Target: DUF982 domain-containing protein from the Rhizobium/Agrobacterium group

Target sequence: MPLNDVPWTLPVRIRLQCGLERTFTGAYDALDFLENEWPLRHGKRHERAVKTCRGVLNGIIPSTVAREAFVAACLEAGMPSVLAPWKGKPKTHPARPARLVAH

Starting nanobody, numbered sequentially: QVQLQESGGGLVQAGGSLRLSCAVSGSTFSRLRIDWYRQAPGKQRELVASLQSRGIADYADSVKGRFTITRDNAKNTVYLQMNSLKPEDTAVYYCHAVERIDPLYGRRLDYWGQGTQVTVSS

Predicted starting complex, target first:
């Protein structure tokens, strides 16, 4: 059974509601979280993230589309993405340090 | 069928260390995500550490820098090394495994160990 789980060039780190920062490397990880570990509410962005992640695994949707849909769904549910600290100074962003960064 | 057996719990003074073990049998160990949860009396069970099948480890803020989760594929065992223990780390610690059996439809199996008590005295 072929699995089209192409890793995201830049993994996404999400601050979960329990406070743990979890790293997601592609549509497989994201879909598992969306379907089995999601908080109580399913918004419209949750639905889109599920469909796009599933589409990536089926090979019909670009991996970057699912990544953006997943980040948006997480934000809708109060789980912002966390800036990767290896550089620490994004040049184009005003002073919103380390709380939320979109990739 | 996956079975999980925790060990390594006990009584330790604050500042001390313990290593918990989770021995896994009955499935392809290398494909599992293994998590450690803990539950203190009167509190909800909380996720402490997660180790993905690809080797990525994530930690709760309360244990980051003190706890390390690792796996030994030769022994089919996951370890939780707990250093600089504090009284608030006192809890029953549970090993949890996730096996994805149908990724496209979100079907997975969850397995839980029996738990091992960790008590940190001040």
């Amino acid at each position: 059974m072929p699995l089209n789980d192409v890793p995201w060039t830049l993994p996404v780190r999400i601050r979960l509601q329990c406070g743990l920062e979890r790293t997601f490397t592609g549509a497989y990880d994201a879909l598992d979280f969306l379907e089995n570990e999601w908080p109580l509410r399913h918004g419209k962005r949750h639905e889109r993230a599920v469909k796009t992640c599933r589409g990536v695994l089926n090979g019909i949707i670009p991996s970057t589309v699912a990544r953006e849909a997943f980040v948006a769904a997480c934000l809708e549910a109060g789980m912002p993405s966390v800036l990767a600290p290896w550089k620490g100074k994004p040049k184009t962003h005003p002073a919103r340090p380390a709380r939320l960064v979109a990739h | 069928q996956v079975q999980l057996q925790e060990s390594g719990g006990g009584l330790v003074q604050a500042g001390g260390s313990l290593r918990l073990s989770c021995a896994v049998s009955g499935s392809t160990f290398s494909r599992l995500r293994i998590d450690w949860y803990r539950q203190a009396p009167g509190k909800q069970r909380e996720l402490v550490a997660s180790l993905q099948s690809r080797g990525i480890a994530d930690y709760a803020d309360s244990v980051k820098g003190r706890f390390t989760i690792t796996r030994d594929n030769a022994k089919n065992t996951v370890y939780l090394q707990m250093n600089s223990l504090k009284p608030e780390d006192t809890a029953v610690y549970y090993c949890h495994a996730v096996e994805r059996i149908d990724p496209l439809y979100g079907r997975r199996l969850d397995y839980w160990g029996q738990g091992t008590q960790v008590t940190v005295s001040s």

All structures and binding outcomes here are computed predictions, not measurements.

## Variant 1

Problem: In the starting binder, our baseline, CDR1 residue T28 makes no steady target contact. What is the expected binding outcome of T28V?

Solution: Probably unchanged binding. Valine makes no steady contact either, so losing the hydroxyl seems immaterial.

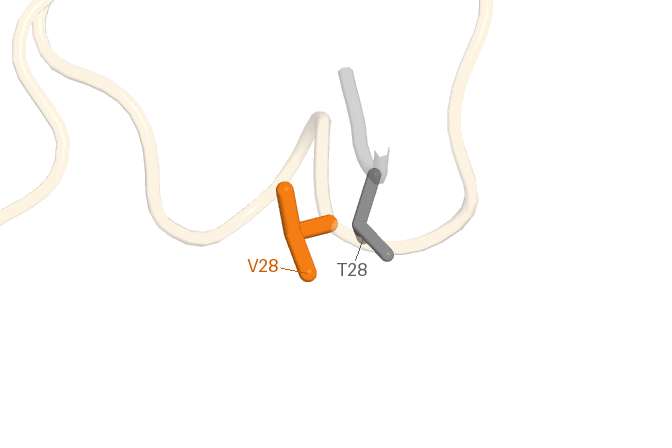
T28V has no target residue nearby; close-ups show old side chains gray, new ones orange and target residues blue. Only one of the repeated predictions is pictured each time, with dashes for its possible hydrogen bonds; a bond that most other predictions lack is treated as absent in the text.

## Variant 2

Problem: Binder R54 forms a salt bridge with target D5 and hydrogen-bonds to T25. Binder D58 lies along target E21–T23, hydrogen-bonding to T23, while binder R108 pairs with target D32 and E37. Would R54N/D58S/R108K be a stronger or weaker binding candidate?

Solution: Weaker, the prediction suggests. No reliable pose emerges, and with three polar contact sites altered together, none can be singled out.

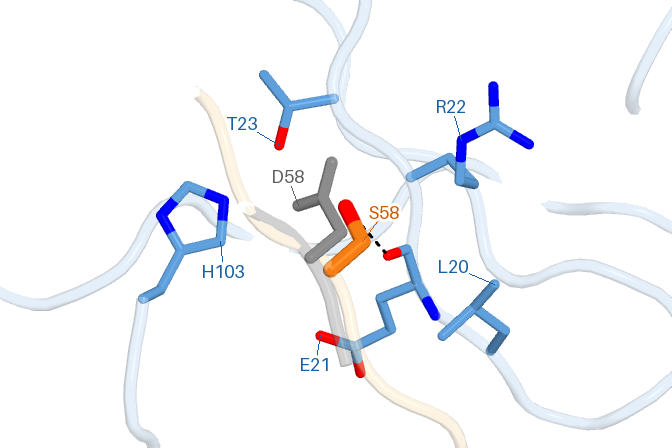
D58S is shown with target L20–T23 and H103.

## Variant 3

Problem: Binder D35 has no steady contact, Y105 grazes target E35 and R54, and R108 holds its salt bridges. In what direction, if any, would D35T/Y105L/R108S move predicted binding?

Solution: Sharply downward, with no dependable pose. Serine cannot replace arginine's charge or reach, a plausible but unisolated cause.

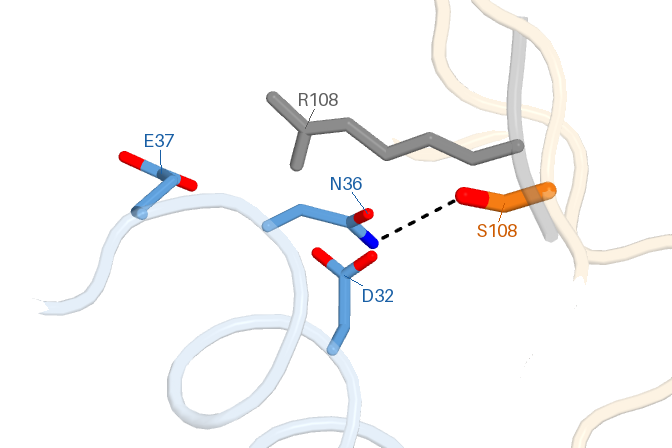
R108S is shown with target D32, N36 and E37.

## Variant 4

Problem: In CDR3, R100 rests on target Y28 and pairs with D32. Binder L104 touches target L57 and N58, its backbone bonding to R54, and binder G106's backbone bonds to target E35 and N36. What is the expected outcome of R100K/L104I/G106I?

Solution: Probably diminished binding. The placement becomes uncertain. Two β-branched isoleucines might strain the loop, though the lysine could also contribute.

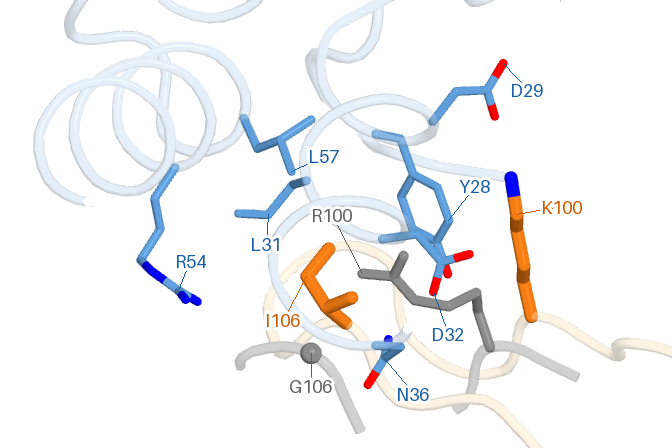
G106I and R100K are shown with target residues including Y28, L31, D32 and N36.

## Variant 5

Problem: Binder D58, in CDR2, hydrogen-bonds to both the backbone and side chain of target T23. Would D58N make a stronger or weaker candidate?

Solution: Neither; predicted binding seems equivalent. N58 instead touches target L20 and E21, bonding to E21's backbone. The binder gains contacts with target C18 but loses salt bridges to D5 and E21, changes that may offset each other.

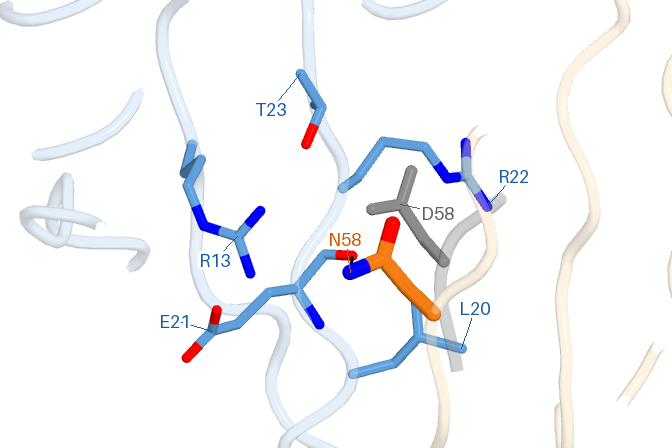
D58N is shown with target R13 and L20–T23.

## Variant 6

Problem: The baseline still has D58 against the target's E21–T23 strand. Which way would D58K move predicted binding?

Solution: Steeply downward, leaving no trustworthy pose. Since neutral asparagine is tolerated, lost negative charge is an insufficient explanation. Lysine is probably too long, or repelled by target R13 and R22.

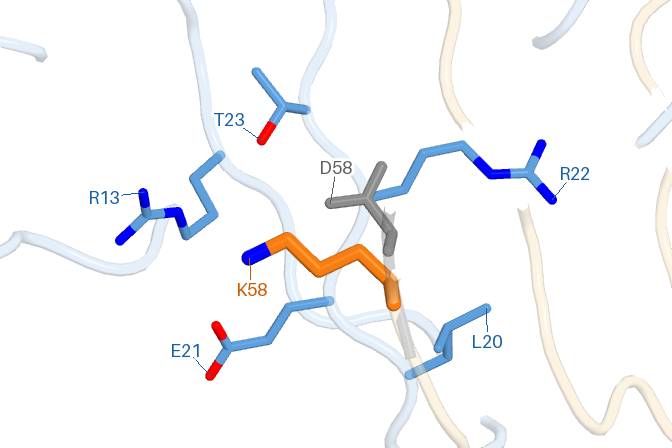
D58K is shown with target R13 and L20–T23.

## Variant 7

Problem: Binder D58 grips target T23, R100 covers target Y28 and D32, and L104 meets target L57 and N58. What should we expect from D58N/R100G/L104F?

Solution: Probably much diminished binding, with no settled pose. D58N alone is neutral, so suspicion falls on emptying position 100, enlarging position 104, or the combination.

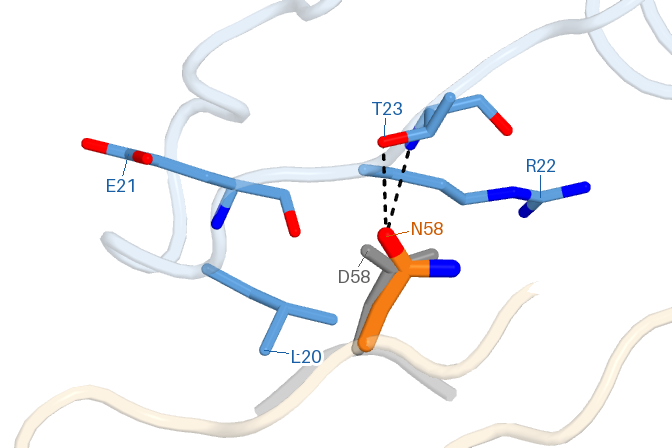
D58N is shown with target L20–T23.

## Variant 8

Problem: Binder Y105 only brushes target E35 and R54. Would Y105E be a stronger or weaker candidate?

Solution: Neither, by prediction. Glutamate finds no steady partner, even with target R54 nearby. Binder L104 gains contact with target L3, while G106 loses its bond to target N36. The aromatic ring appears dispensable.

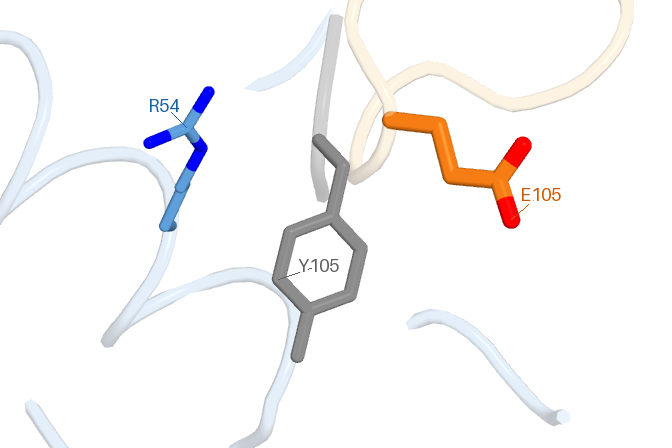
Y105E is shown with target R54.

## Variant 9

Problem: Binder D35 lacks steady contacts, Y59 skims target L20 and E21, and R108 engages target D32, N36 and E37. Where would D35W/Y59I/R108N move predicted binding?

Solution: Far downward, without a credible pose. Asparagine cannot form R108's salt bridges, although the bulky tryptophan or the isoleucine may also interfere.

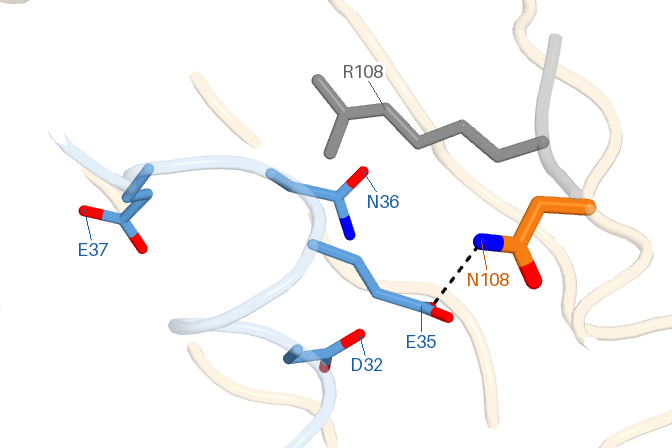
R108N is shown with target D32 and E35–E37.

## Variant 10

Problem: Binder R33 pairs with target D32 and E37 but sits near the like-charged R22. Binder L104 and G106 make backbone hydrogen bonds to the target's helices. What is the expected outcome of R33A/L104Q/G106P?

Solution: Probably unchanged binding. A33 makes no steady contact, and Q104 hydrogen-bonds to target N58. P106 nestles against target Y28, L31 and D32, keeping the backbone bond to N36. New packing may compensate for lost salt bridges.

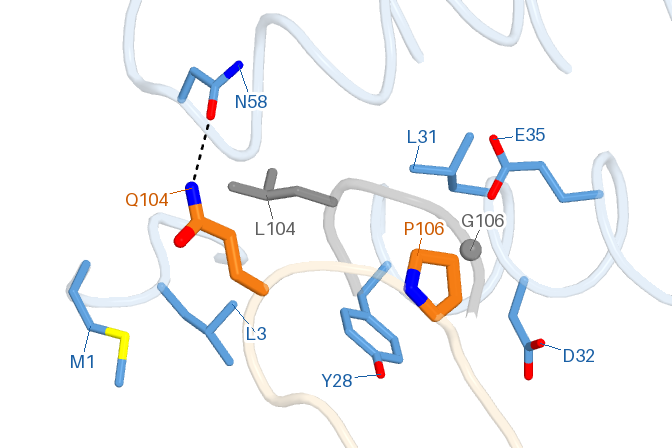
G106P and L104Q are shown with target residues including Y28, L31, D32 and N58.

## Variant 11

Problem: Binder P103 leans on target Y28. Would P103R make a stronger or weaker candidate?

Solution: Neither; the modelled binding seems equivalent. Arginine finds no steady contact, and binder L104 leaves target L57 while D58 picks up target L20. Proline's contact apparently contributes little.

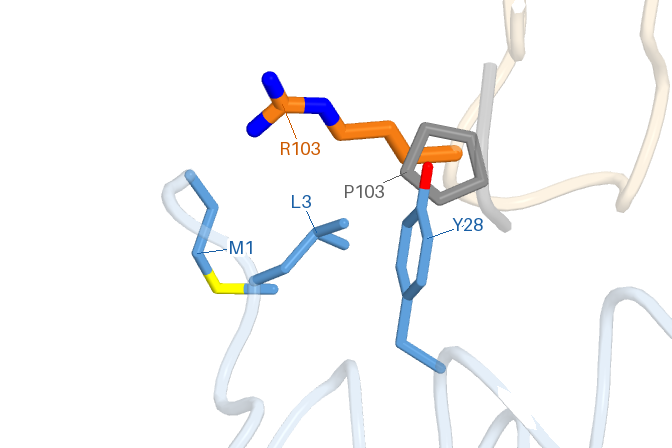
P103R is shown with target M1, L3 and Y28.

## Variant 12

Problem: Binder Y105 sits at the fringe of target E35 and R54. In what direction, if any, would Y105R move predicted binding?

Solution: No direction; it stays put. Arginine grazes the same residues, and binder L104 gains target L3. With either charge tolerated, position 105 probably faces mostly solvent.

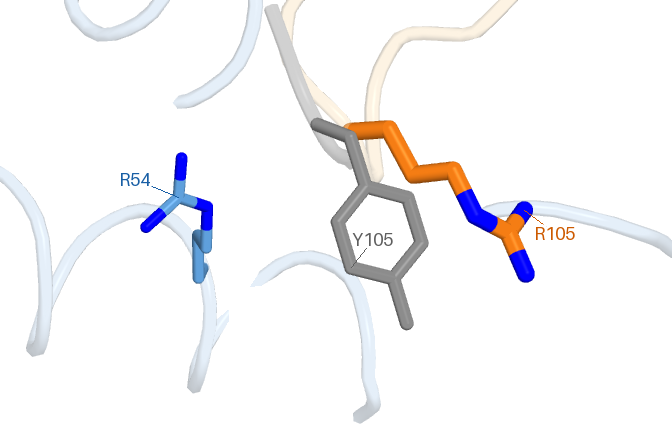
Y105R is shown with target R54.

## Variant 13

Problem: Binder G106 meets target E35 and N36 through backbone hydrogen bonds alone. What is the expected outcome of G106A?

Solution: Probably improved binding, and this becomes the baseline. Alanine packs against target L31 and E35 and keeps the bond to N36, while binder L104 now also presses on target R54. The methyl group likely fills a small gap and may steady the loop.

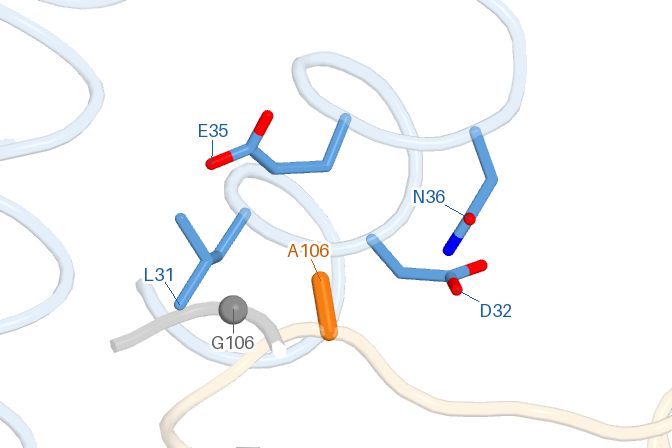
G106A is shown with target L31, D32, E35 and N36.

## Variant 14

Problem: In this baseline, binder R54 merely brushes target P7, Y105 grazes target R54, and R108 retains both salt bridges. Would R54L/Y105A/R108G be a stronger or weaker candidate?

Solution: Much weaker, it is predicted, with no convincing pose. The first two positions contribute little contact, making R108G the likeliest cause.

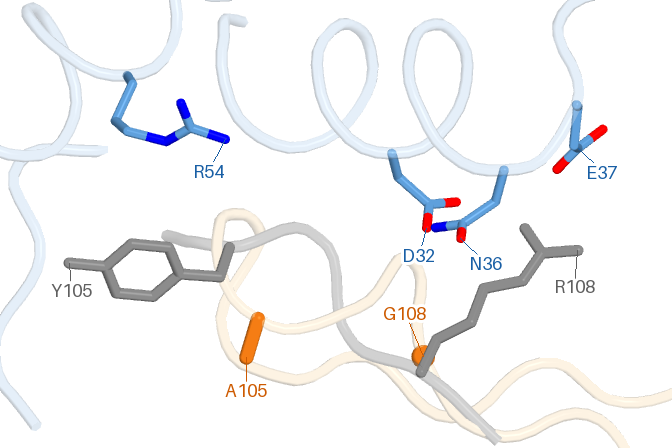
R108G and Y105A, overlaid on the baseline pose, are shown with target D32, N36, E37 and R54.

## Variant 15

Problem: Besides pairing with target D32 and E37, binder R108 lies against N36 and E37. Which way would R108L move predicted binding?

Solution: Sharply downward, and the pose becomes unreliable. Here position 108 is isolated. Leucine offers greasy bulk but nothing for the two carboxylates, suggesting that the salt bridges anchor the interface.

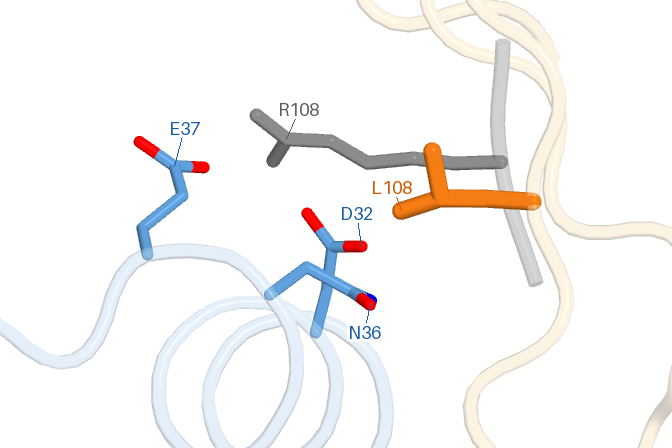
R108L is shown with target D32, N36 and E37.

## Variant 16

Problem: Binder I56 touches target T23. Binder D58 bonds to T23 and now also pairs with target R13, while R108 bridges target D32 and E37. What should we expect from I56L/D58E/R108K?

Solution: Probably greatly diminished binding, with no secure pose. Every charge is preserved, so geometry likely matters: glutamate is longer than aspartate, and lysine lacks arginine's forked hydrogen-bonding group. The individual effects remain unresolved.

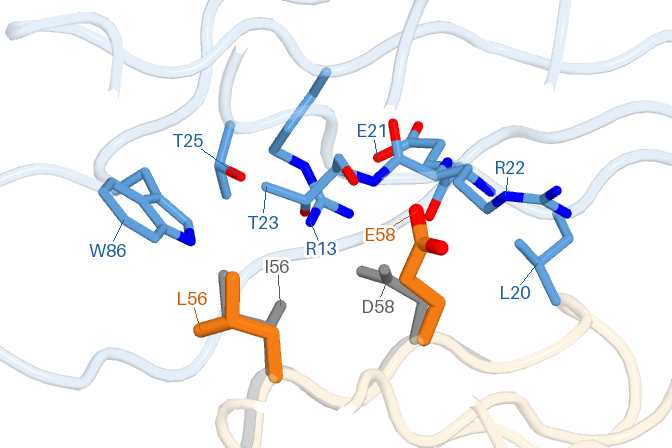
D58E and I56L, overlaid on the baseline pose, are shown with target residues including R13, R22, T23 and T25.

## Variant 17

Problem: Binder R31 has no steady contact, and R54 only skims target P7. Binder R100 lies on target Y28 and forms salt bridges with D29 and D32. Would R31I/R54S/R100I be a stronger or weaker candidate?

Solution: Stronger, by prediction, so it becomes the baseline. The pose shifts. I31 makes no steady contact, S54 meets target H93, and I100 packs against target Y28 and D32. Nonpolar packing may suffice at position 100, but no single substitution can take the credit.

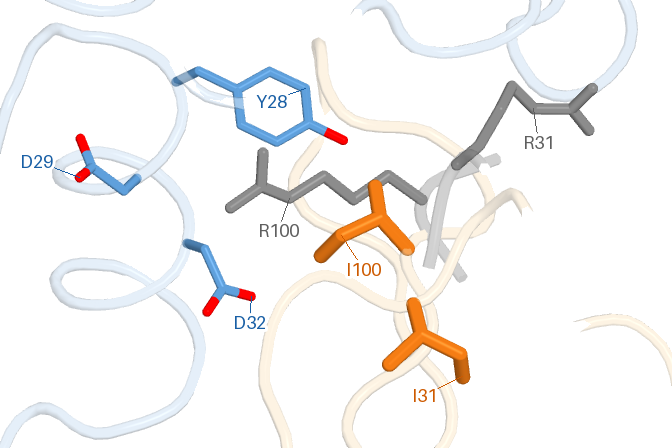
R100I and R31I are shown with target Y28, D29 and D32.

## Variant 18

Problem: Binder L32 now rests on target Y28 and D32. Binder R33 touches target R22 and pairs with E37, and R108 still bridges target D32 and E37. Where would L32A/R33Q/R108F move predicted binding?

Solution: Far downward, with no reliable pose. Target E37 loses both arginine partners and alanine offers less packing, though losing R108 could be enough.

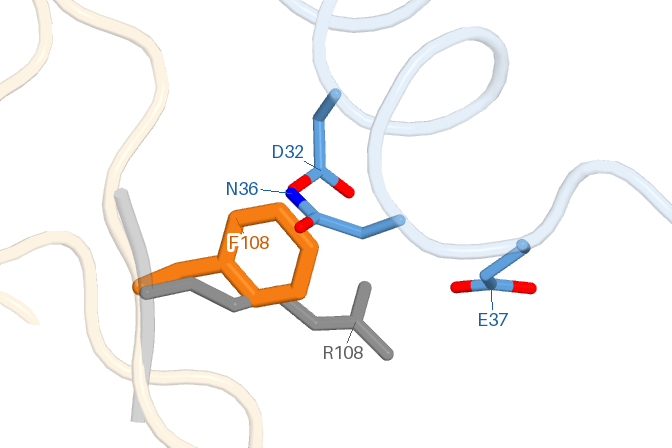
R108F, overlaid on the baseline pose, is shown with target D32, N36 and E37.

## What the target wants

The best design is variant 17, carrying R31I/R54S/R100I/G106A. Its predicted binding is far better than the starting binder's, with moderate confidence in the interface.

Final sequence: QVQLQESGGGLVQAGGSLRLSCAVSGSTFSILRIDWYRQAPGKQRELVASLQSSGIADYADSVKGRFTITRDNAKNTVYLQMNSLKPEDTAVYYCHAVEIIDPLYARRLDYWGQGTQVTVSS

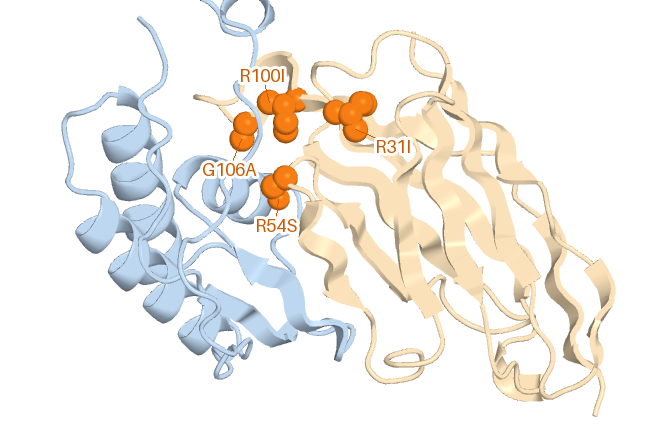
The final complex shows the target in pale blue, the binder in pale orange and substituted side chains as orange spheres.

The predictions most clearly favor arginine at binder position 108, facing target D32 and E37. Every variant replacing it fares worse, including those with lysine, though only leucine is tested alone. Position 58 suits a short hydrogen-bonding residue, aspartate or asparagine, against the target's E21–T23 strand. Position 106 favors alanine, which touches target L31 and E35 while preserving the backbone bond to N36.

The best model also places binder L32 and I100 against target Y28 and D32, and binder L104 against target L57 and N58. Serine at 54 and isoleucines at 31 and 100 are supported only as a set. Binder positions 28, 103 and 105 tolerate the single substitutions tried but gain nothing.

The predictions argue against replacing R108, putting lysine at 58, or assuming that a side chain of the same charge will do the same job.